# Fitting a helical minibinder to a GINS protein

This site posed the problem of covering exposed hydrocarbon while accommodating the charges around it. The target, a GINS subunit domain-containing protein from Nitrososphaerota, presented Val18 and Leu22 among the glutamates of one helix, Trp57, Tyr60 and Ile61 on another, and a strand running into Gly39. The structures and binding outcomes described here were all computed predictions, not measurements.

Target sequence: MTFGKENSISSLMNELQVESELSLVKVIALDDIEETEIGGFKIEYKEAESKFDVPRWVAYILVDKNLVKLADIGIELDVINSIANEKMLGVHKLSELKPDIYKKINFLLKNLRSKLDNDREKSFEYEKISTSVYDLINIRISKIISLASLPFPPDDIQKLITPEEYLLYDIVRLNIQDWRKSMIGEEQ

Starting binder: SSNSSNKKKKLNSSPELQKLYKELRKVKEEAQKIKKSIKDEESRKEYREKQRELYDIMQKITKVLAAQ

Computed backbone of the complex, before any changes:
Amino acid sequence: MTFGKENSISSLMNELQVESELSLVKVIALDDIEETEIGGFKIEYKEAESKFDVPRWVAYILVDKNLVKLADIGIELDVINSIANEKMLGVHKLSELKPDIYKKINFLLKNLRSKLDNDREKSFEYEKISTSVYDLINIRISKIISLASLPFPPDDIQKLITPEEYLLYDIVRLNIQDWRKSMIGEEQ
Amino acid sequence: SSNSSNKKKKLNSSPELQKLYKELRKVKEEAQKIKKSIKDEESRKEYREKQRELYDIMQKITKVLAAQ
């Protein structure tokens, strides 16, 4: 724990991580699936190619077992478009990222990573997308830190940044405020 | 795989998995109750700790299923 408090970014991110894992995602059956239960979530019989909703953490298990694939077409395109849009704006303006962009990035990279073994083409694709994602993250970090250094939050900050970004914003802002208070005493 | 009606892909249920599923349901319900009562940093800290417990159970289930 780098701050000596229970409010480290990793601790706060765990809350968002679990909520994300419990949220529903749409999957497509790759083959017939018998009625079953995973983690208290009951799945009725599913015919091959049928679409149905499961919690994200269940989806990962089913994908790992080659029972389903994610139905979200265009995750990669959404990520690429978000990166392009962010780069087109100046250093002081935030693009409209979809609120779930980081969840999509996480899944995309996880899926590509699971297919790396014995496939050099997939390794190149993973590296290319990962580099682009780092570019997006670094651009957003710069803008978020700039916002966090302001004496007062913008009125609509939660509309400007994603929930994951708000955690970073809030931690950085509070630490900057604490530092300022220590340097010059009590400030308002 | 063959797609006969008796050879469909399924995930085995076991006494260990059923115990973990029951525990997961209990902790999930507890977490939901805590979430509804969040009003300060202390209650949010309590929620985060319950969420960690939930995540640990989910990881155990995932490992058991991966071993099948």

The 68-residue binder met this surface with an N-terminal loop and two helices. A script chose the substitutions, all in the binder, and each design was compared with the parent sequence, meaning the best one up to that point.

## The helical face and the neighboring strand

The first design combined Lys10Arg, where the loop lysine had grazed target Glu34, with Gln51Ala, where the helix 2 glutamine had rested against target Val18. It ranked higher and became the parent sequence. Arg10 formed a salt bridge with target Glu34, while Ala51 contacted target Asn14 as well as Val18. A better ion pair or a closer fit between helices could have been responsible.

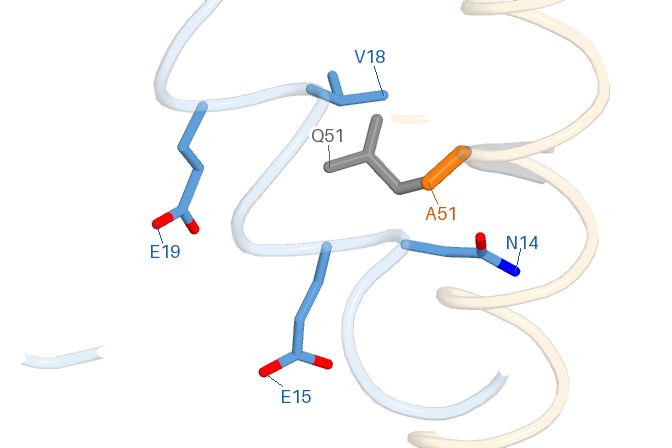
Gln51Ala beside target Asn14, Glu15, Val18 and Glu19, with the old side chain gray, the new one orange and target residues blue. Only one of the repeated predictions is pictured each time, with dashes for its possible hydrogen bonds; the text goes by what most predictions agree on, which may be fewer bonds.

Next came Tyr21Met, Ala51Ile, Tyr55Leu and Met58Val. Tyr21 had lain along target Glu37, Ile38 and Gly39, and the other three along the target's helices, from Asn14 to Leu22 and at Trp57. The design ranked far lower and could not be placed reliably. Losing two rings while adding β-branched side chains may have spoiled the fit, though no single cause stood out.

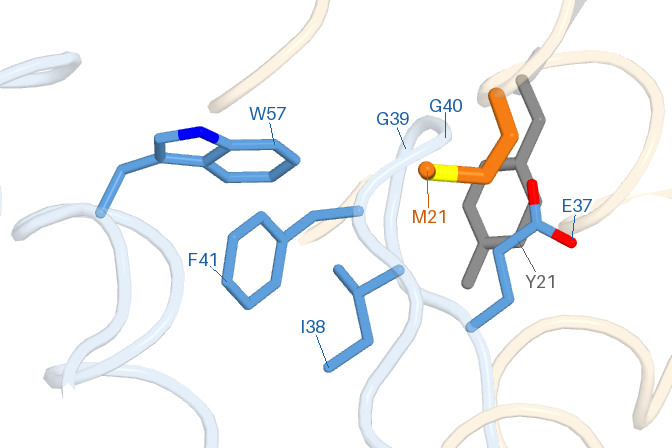
Tyr21Met laid onto the earlier design's pose, near target Glu37 to Phe41 and Trp57.

Lys9Glu and Met58Ile were tried with Arg52Lys and Ala66Pro. On the target, Lys9 had touched Asp31 and Leu67, Met58 had reached Leu22 and Trp57, Arg52 had met Asn14, and Ala66 had skimmed Asp64 and Lys65. Binding was predicted to be impaired. Glu9 lost steady contact, plausibly repelled by the acidic target loop, and Ile58 exchanged target Leu22 for Glu21. Proline may also have disturbed the helix end.

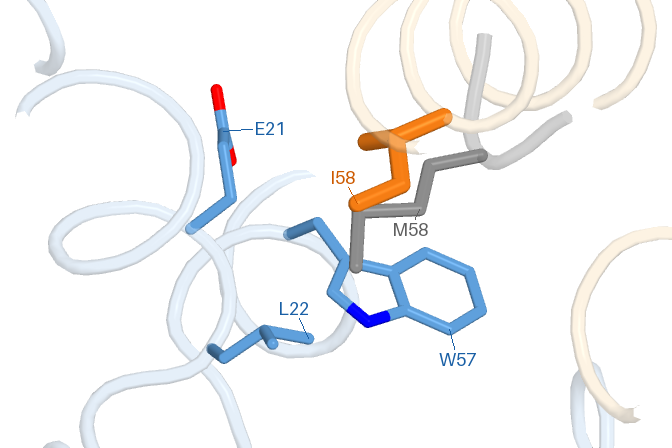
Met58Ile with target Glu21, Leu22 and Trp57.

Arg48Tyr and Arg52Tyr replaced arginines lying by target Leu12 and Asn14, while Leu65Asp replaced a leucine against target Ile61. This combination was expected to hurt badly, and it yielded no dependable pose. It removed positive charge near an acidic helix and put a carboxylate at a hydrophobic contact, either of which could have been costly.

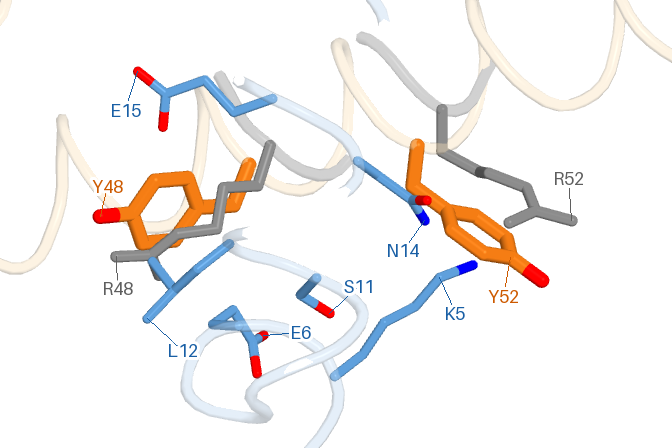
Arg48Tyr and Arg52Tyr near target Ser11, Leu12, Asn14 and Glu15.

Tyr21Ile and Tyr47Met exchanged the ring on the target strand and another against target Glu15. The result ranked far below the parent sequence. Ile21 touched only target Gly39 and Gly40, Met47 hardly reached Glu15, and the salt bridge from binder Lys35 to target Glu19 disappeared. Flat rings probably covered these surfaces better than aliphatic chains.

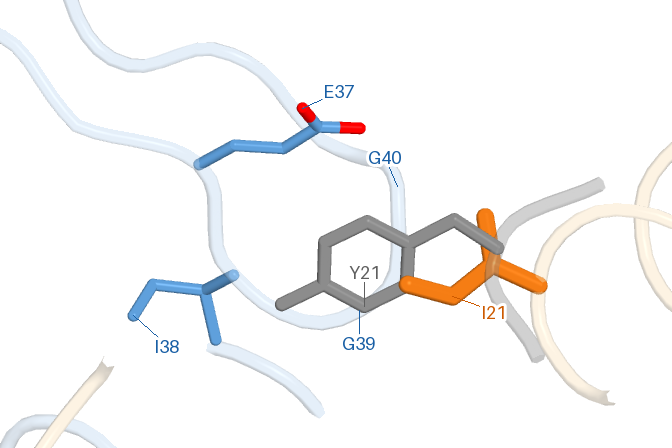
Tyr21Ile against target Glu37, Ile38, Gly39 and Gly40.

Another design joined Asn6Ser, Tyr21Phe, Arg52Lys and Leu65Tyr. Asn6 had no lasting contact, Tyr21 hydrogen-bonded to the backbone of target Glu37, Arg52 lay by target Asn14, and Leu65 by target Ile61. Predicted binding improved, and all four substitutions were carried forward. Phe21 covered the same strand without the hydrogen bond, and Lys52 stayed on target Asn14. Tyr65 spanned target Ile38 and Ile61, a plausible source of the gain, although it was not tested alone.

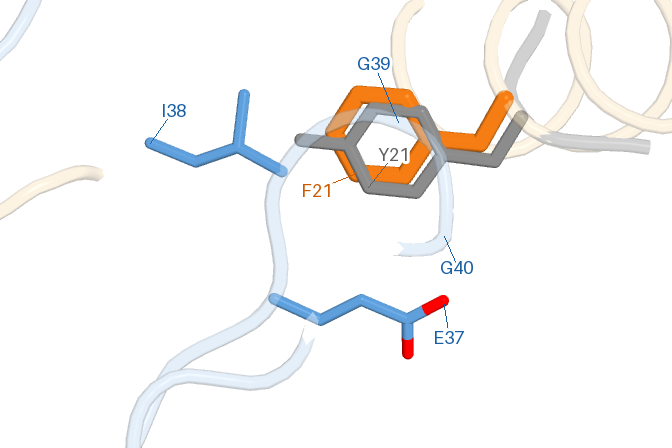
Tyr21Phe against target Glu37, Ile38, Gly39 and Gly40.

## Around Glu15, Val18 and Glu19

Phe21Tyr, on the target strand, was then combined with Lys35Gln, Tyr47Trp and Met58Glu. Lys35 and Tyr47 had both made polar contacts with target Glu19, and Met58 had lain against target Glu21, Leu22 and Trp57. A large loss of binding was predicted, with no trustworthy pose. Tyrosine had been accommodated at 21 before, so the likelier causes were the changes around Glu19 and an acid placed in a largely nonpolar patch beside another acid.

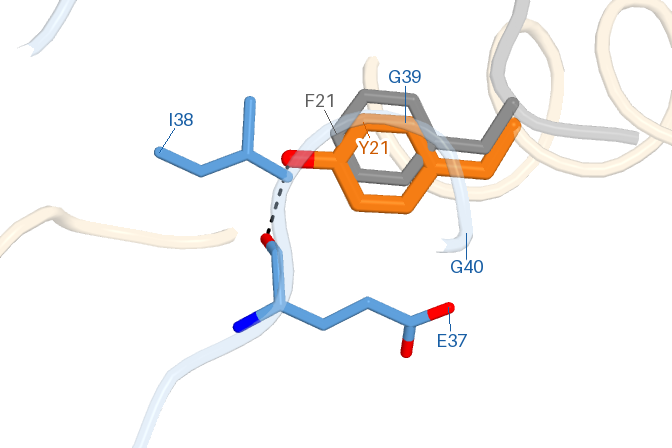
Phe21Tyr with target Glu37, Ile38, Gly39 and Gly40.

Lys8Phe, Lys35Arg and Ala51Leu altered a glancing contact with target Asp32 and Glu34, the salt bridge to target Glu19, and the close approach to target Asn14 and Val18. The design ranked lower. Phe8 only brushed the target, and Arg35 failed to keep the bridge despite its charge. Leu51 met target Glu15 and Val18 while binder Met58 lost target Leu22, suggesting that the extra bulk shifted the helix.

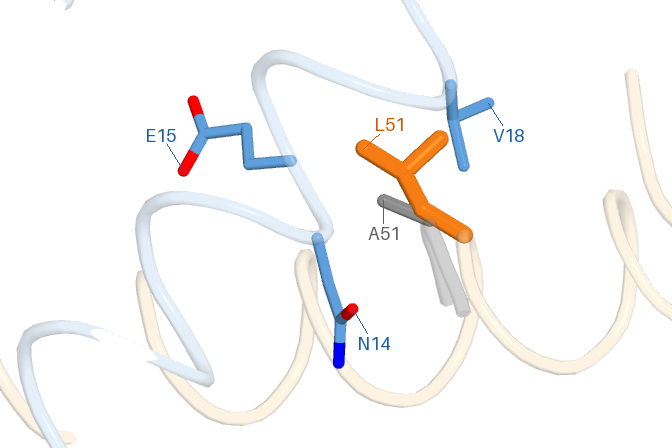
Ala51Leu beside target Asn14, Glu15 and Val18.

Ala51Arg came with Ser2Lys, Lys9Val and Tyr47Phe. Besides the alanine's contacts, these affected a free serine, a lysine skimming target Asn66 and Leu67, and the tyrosine hydrogen-bonded to target Glu19. They were expected to hurt greatly. Phe47 could not make that bond, and although Arg51 touched target Glu15 and Val18, binder Arg44 lost its bridge to Glu15. Crowding at 51 and the missing hydroxyl may both have mattered.

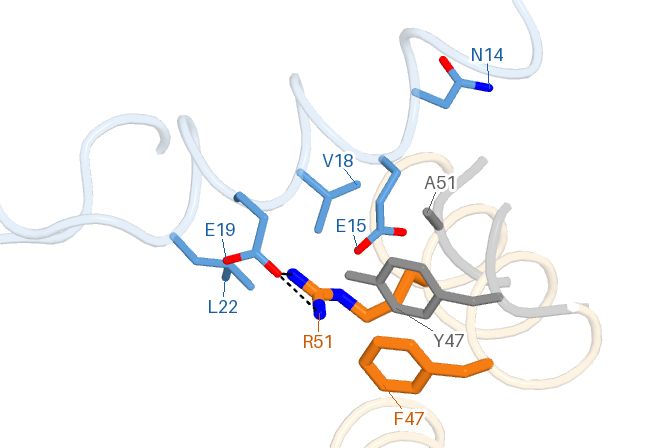
Ala51Arg and Tyr47Phe near target Asn14, Glu15, Val18, Glu19 and Leu22.

Ser2Lys and Phe21Tyr reappeared with Lys52Gln, changing the free serine, the ring on the target strand and the lysine against target Asn14. This design fell below the parent sequence in rank. Yet Tyr21 regained its bond to the target Glu37 backbone and Gln52 hydrogen-bonded to target Asn14, though binder Ala51 lost touch with Asn14. The new bonds perhaps failed to repay the cost of shedding water.

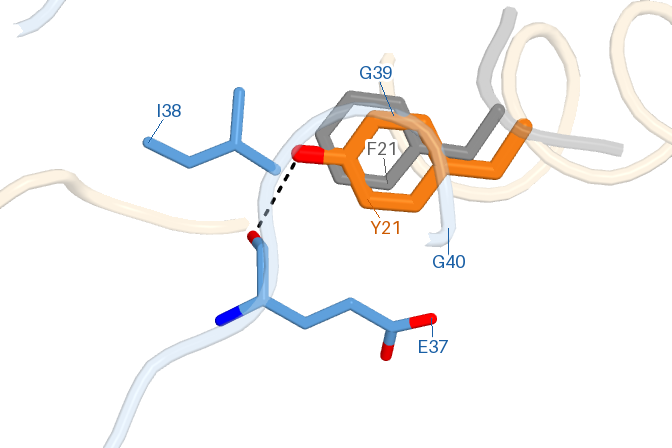
Phe21Tyr along the target strand at Glu37, Ile38, Gly39 and Gly40.

Lys9Ile was paired with Arg48Thr. The lysine had been marginal, whereas the arginine had rested on target Leu12 and formed a salt bridge with target Glu15. The pair was predicted to impair binding. Ile9 settled against target Leu67, but Thr48 offered only contact with target Ser11 and a hydrogen bond to Glu15, probably a poor exchange for arginine's reach and charge.

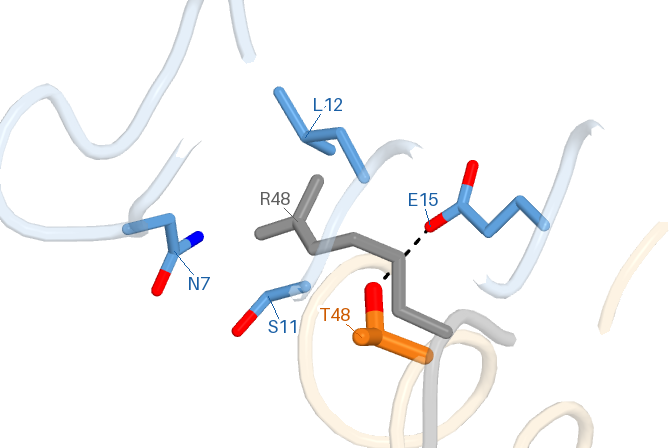
Arg48Thr near target Asn7, Ser11, Leu12 and Glu15.

## The Trp57 helix and the binder's loop

Leu11Ile, Tyr55Phe, Gln59Ile and Tyr65Lys were made together. On the target, Leu11 had touched Ile38, Lys65 and Leu67, Tyr55 had covered Gln17 and Glu21, Gln59 had grazed Lys110, and Tyr65 had spanned Ile38 and Ile61. The design ranked much lower, and its placement was uncertain. Swapping a ring for a positive charge near the target's own Lys65 was one plausible cause.

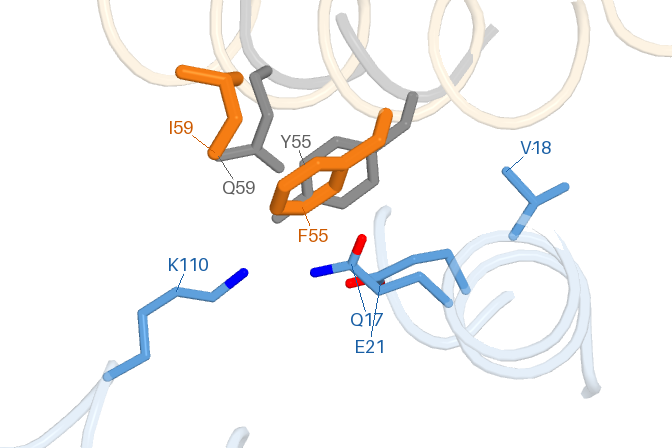
Tyr55Phe and Gln59Ile laid onto the earlier design's pose, near target Gln17, Val18, Glu21 and Lys110.

In Lys7Thr, Ser14Thr and Thr62Ile, the outgoing lysine had brushed target Asp31, the serine had no regular partner, and the threonine had sat against target Tyr60 and Ile61. These were expected to help, and the design became the parent sequence. Thr7 hydrogen-bonded to the backbone of target Glu34 and touched Thr36, while binder Arg10 gained hydrogen bonds at target Lys65 and Asn66. Thr14 remained free, and Ile62 kept its neighbors. A better-seated loop and a more hydrophobic residue at 62 could each have contributed.

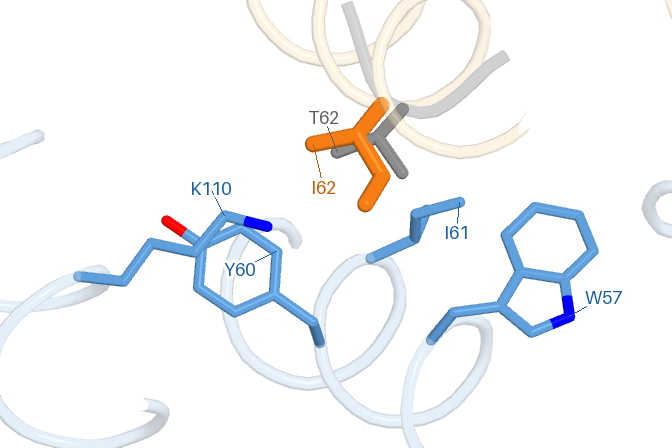
Thr62Ile among target Trp57, Tyr60, Ile61 and Lys110.

Ser6Pro and Lys52Arg changed a slight contact with target Glu34 and the residue against target Asn14. Predicted binding was essentially unchanged, so the parent sequence stayed. Arg52 kept its partner, but Pro6 made no steady contact and binder Thr7 let go of the target, suggesting that the threonine's contacts were not essential.

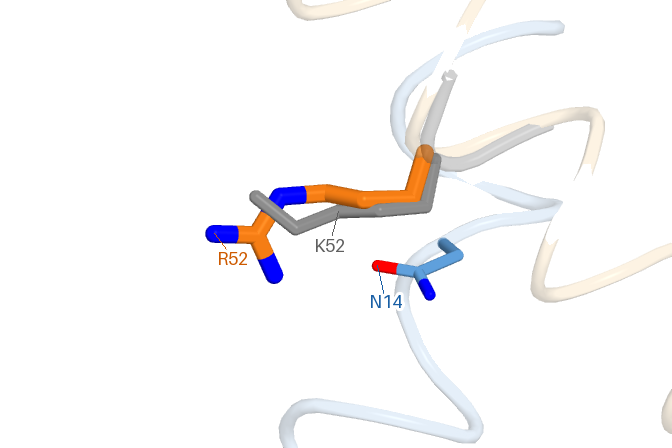
Lys52Arg beside target Asn14.

## Contacts along helix 2

Arg48Lys and Met58Ala shortened the side chains reaching target Leu12 and Glu15, and target Glu21, Leu22 and Trp57, respectively. Together they ranked lower. Lys48 preserved the salt bridge but lost Leu12, Ala58 touched only Trp57, and binder Arg44 and Tyr47 came away from Glu15. Keeping the charge apparently did not make up for the lost packing.

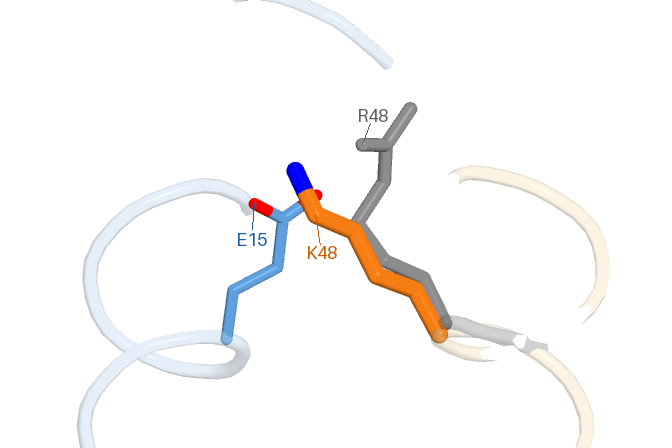
Arg48Lys at target Glu15, with the old binder laid onto the new pose.

Arg48Lys was tried again with Met58Ile, Thr7Lys and Phe21Ile, the last two replacing contacts with target Glu34 and Thr36, and with target Ile38 and Gly39. The set was expected to hurt. Lys7 bridged to target Asp31, but Lys48 lost target Glu15, Ile21 kept only target Gly39, and Ile58 only target Trp57. Binder Arg10 also lost its hydrogen bonds, so the cost was probably spread across the interface.

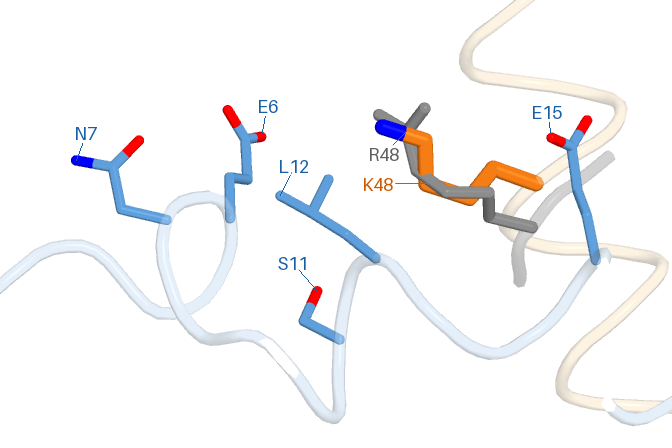
Arg48Lys near target Glu6, Asn7, Ser11, Leu12 and Glu15.

Ser5Lys, Thr7Asn, Tyr65Arg and Gln68Asp altered both ends of the binder. Ser5 and Gln68 had been peripheral, Thr7 had held the target Glu34 backbone, and Tyr65 had lain against target Ile61 and Lys65. Binding was predicted to be severely impaired. Neither Lys5 nor Asn7 engaged steadily, and binder Arg10 lost its hold. Arg65 retained Ile61 and a backbone hydrogen bond, but its charge probably suited this patch poorly.

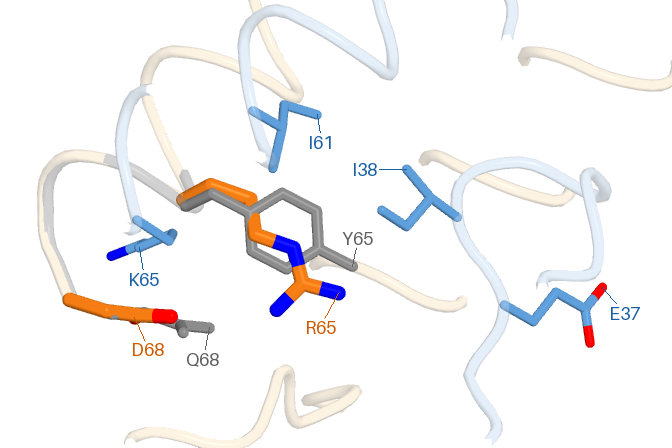
Tyr65Arg and Gln68Asp near target Glu37, Ile38, Ile61 and Lys65.

Arg48Ala and Ile62Trp replaced the arginine on target Leu12 and Glu15 and the isoleucine on target Tyr60 and Ile61. The design ranked lower. Ala48 contacted target Ser11 and Asn14 but gave up the salt bridge, the likelier cost, while Trp62 found no new partners for its bulk.

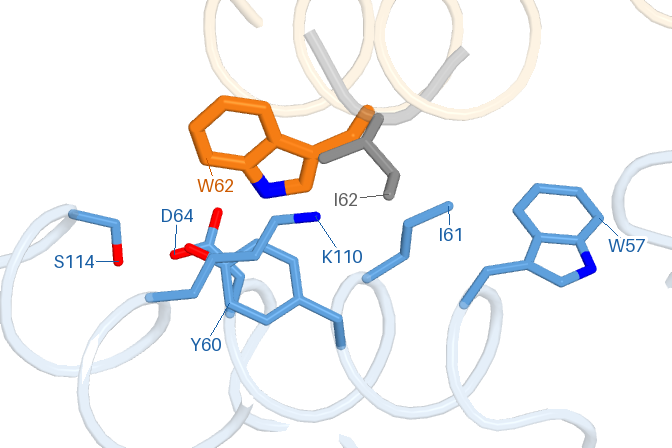
Arg48Ala's companion substitution, Ile62Trp, near target Trp57, Tyr60, Ile61, Asp64 and Lys110.

## What the target favored

The best design was the one that introduced Lys7Thr, Ser14Thr and Thr62Ile, having inherited Lys10Arg, Gln51Ala, Asn6Ser, Tyr21Phe, Arg52Lys and Leu65Tyr. It ranked far higher than the start, with a confidently predicted interface.

Best binder: SSNSSSTKKRLNSTPELQKLFKELRKVKEEAQKIKKSIKDEESRKEYREKAKELYDIMQKIIKVYAAQ

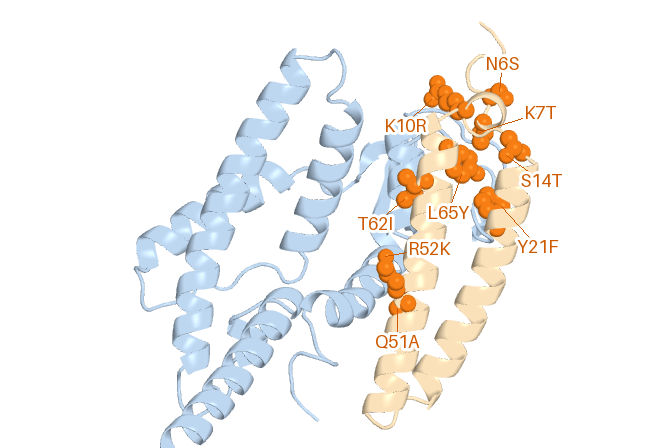
The final complex, with the target pale blue, the binder pale orange and side chains that differ from the start as orange spheres.

Because substitutions came in groups, the preferences at individual positions remained inferences. Along the target's acidic helix, the predictions favored binder Lys35 for Glu19, Tyr47 and Arg48 for Glu15, and a small residue at 51 beside Val18. Either lysine or arginine appeared to serve at 52. Binder Arg44, which also paired with Glu15, was never varied.

On the nonpolar surfaces, they favored a flat ring at binder 21, preferably phenylalanine, over target Ile38 and Gly39, and a long, flexible methionine at 58 between target Leu22 and Trp57. Binder Ile62 and Tyr65 covered target Tyr60 and Ile61, with the unchanged Leu11, Leu24, Leu54 and Ile61 completing the hydrophobic face. Thr7 and Arg10 tied the binder's loop to the target backbone.

The changes to avoid, by these predictions, were bulk at binder 51, aliphatic residues at 21, short, branched or acidic ones at 58, any charge at 65, and replacement of Tyr47 or Arg48.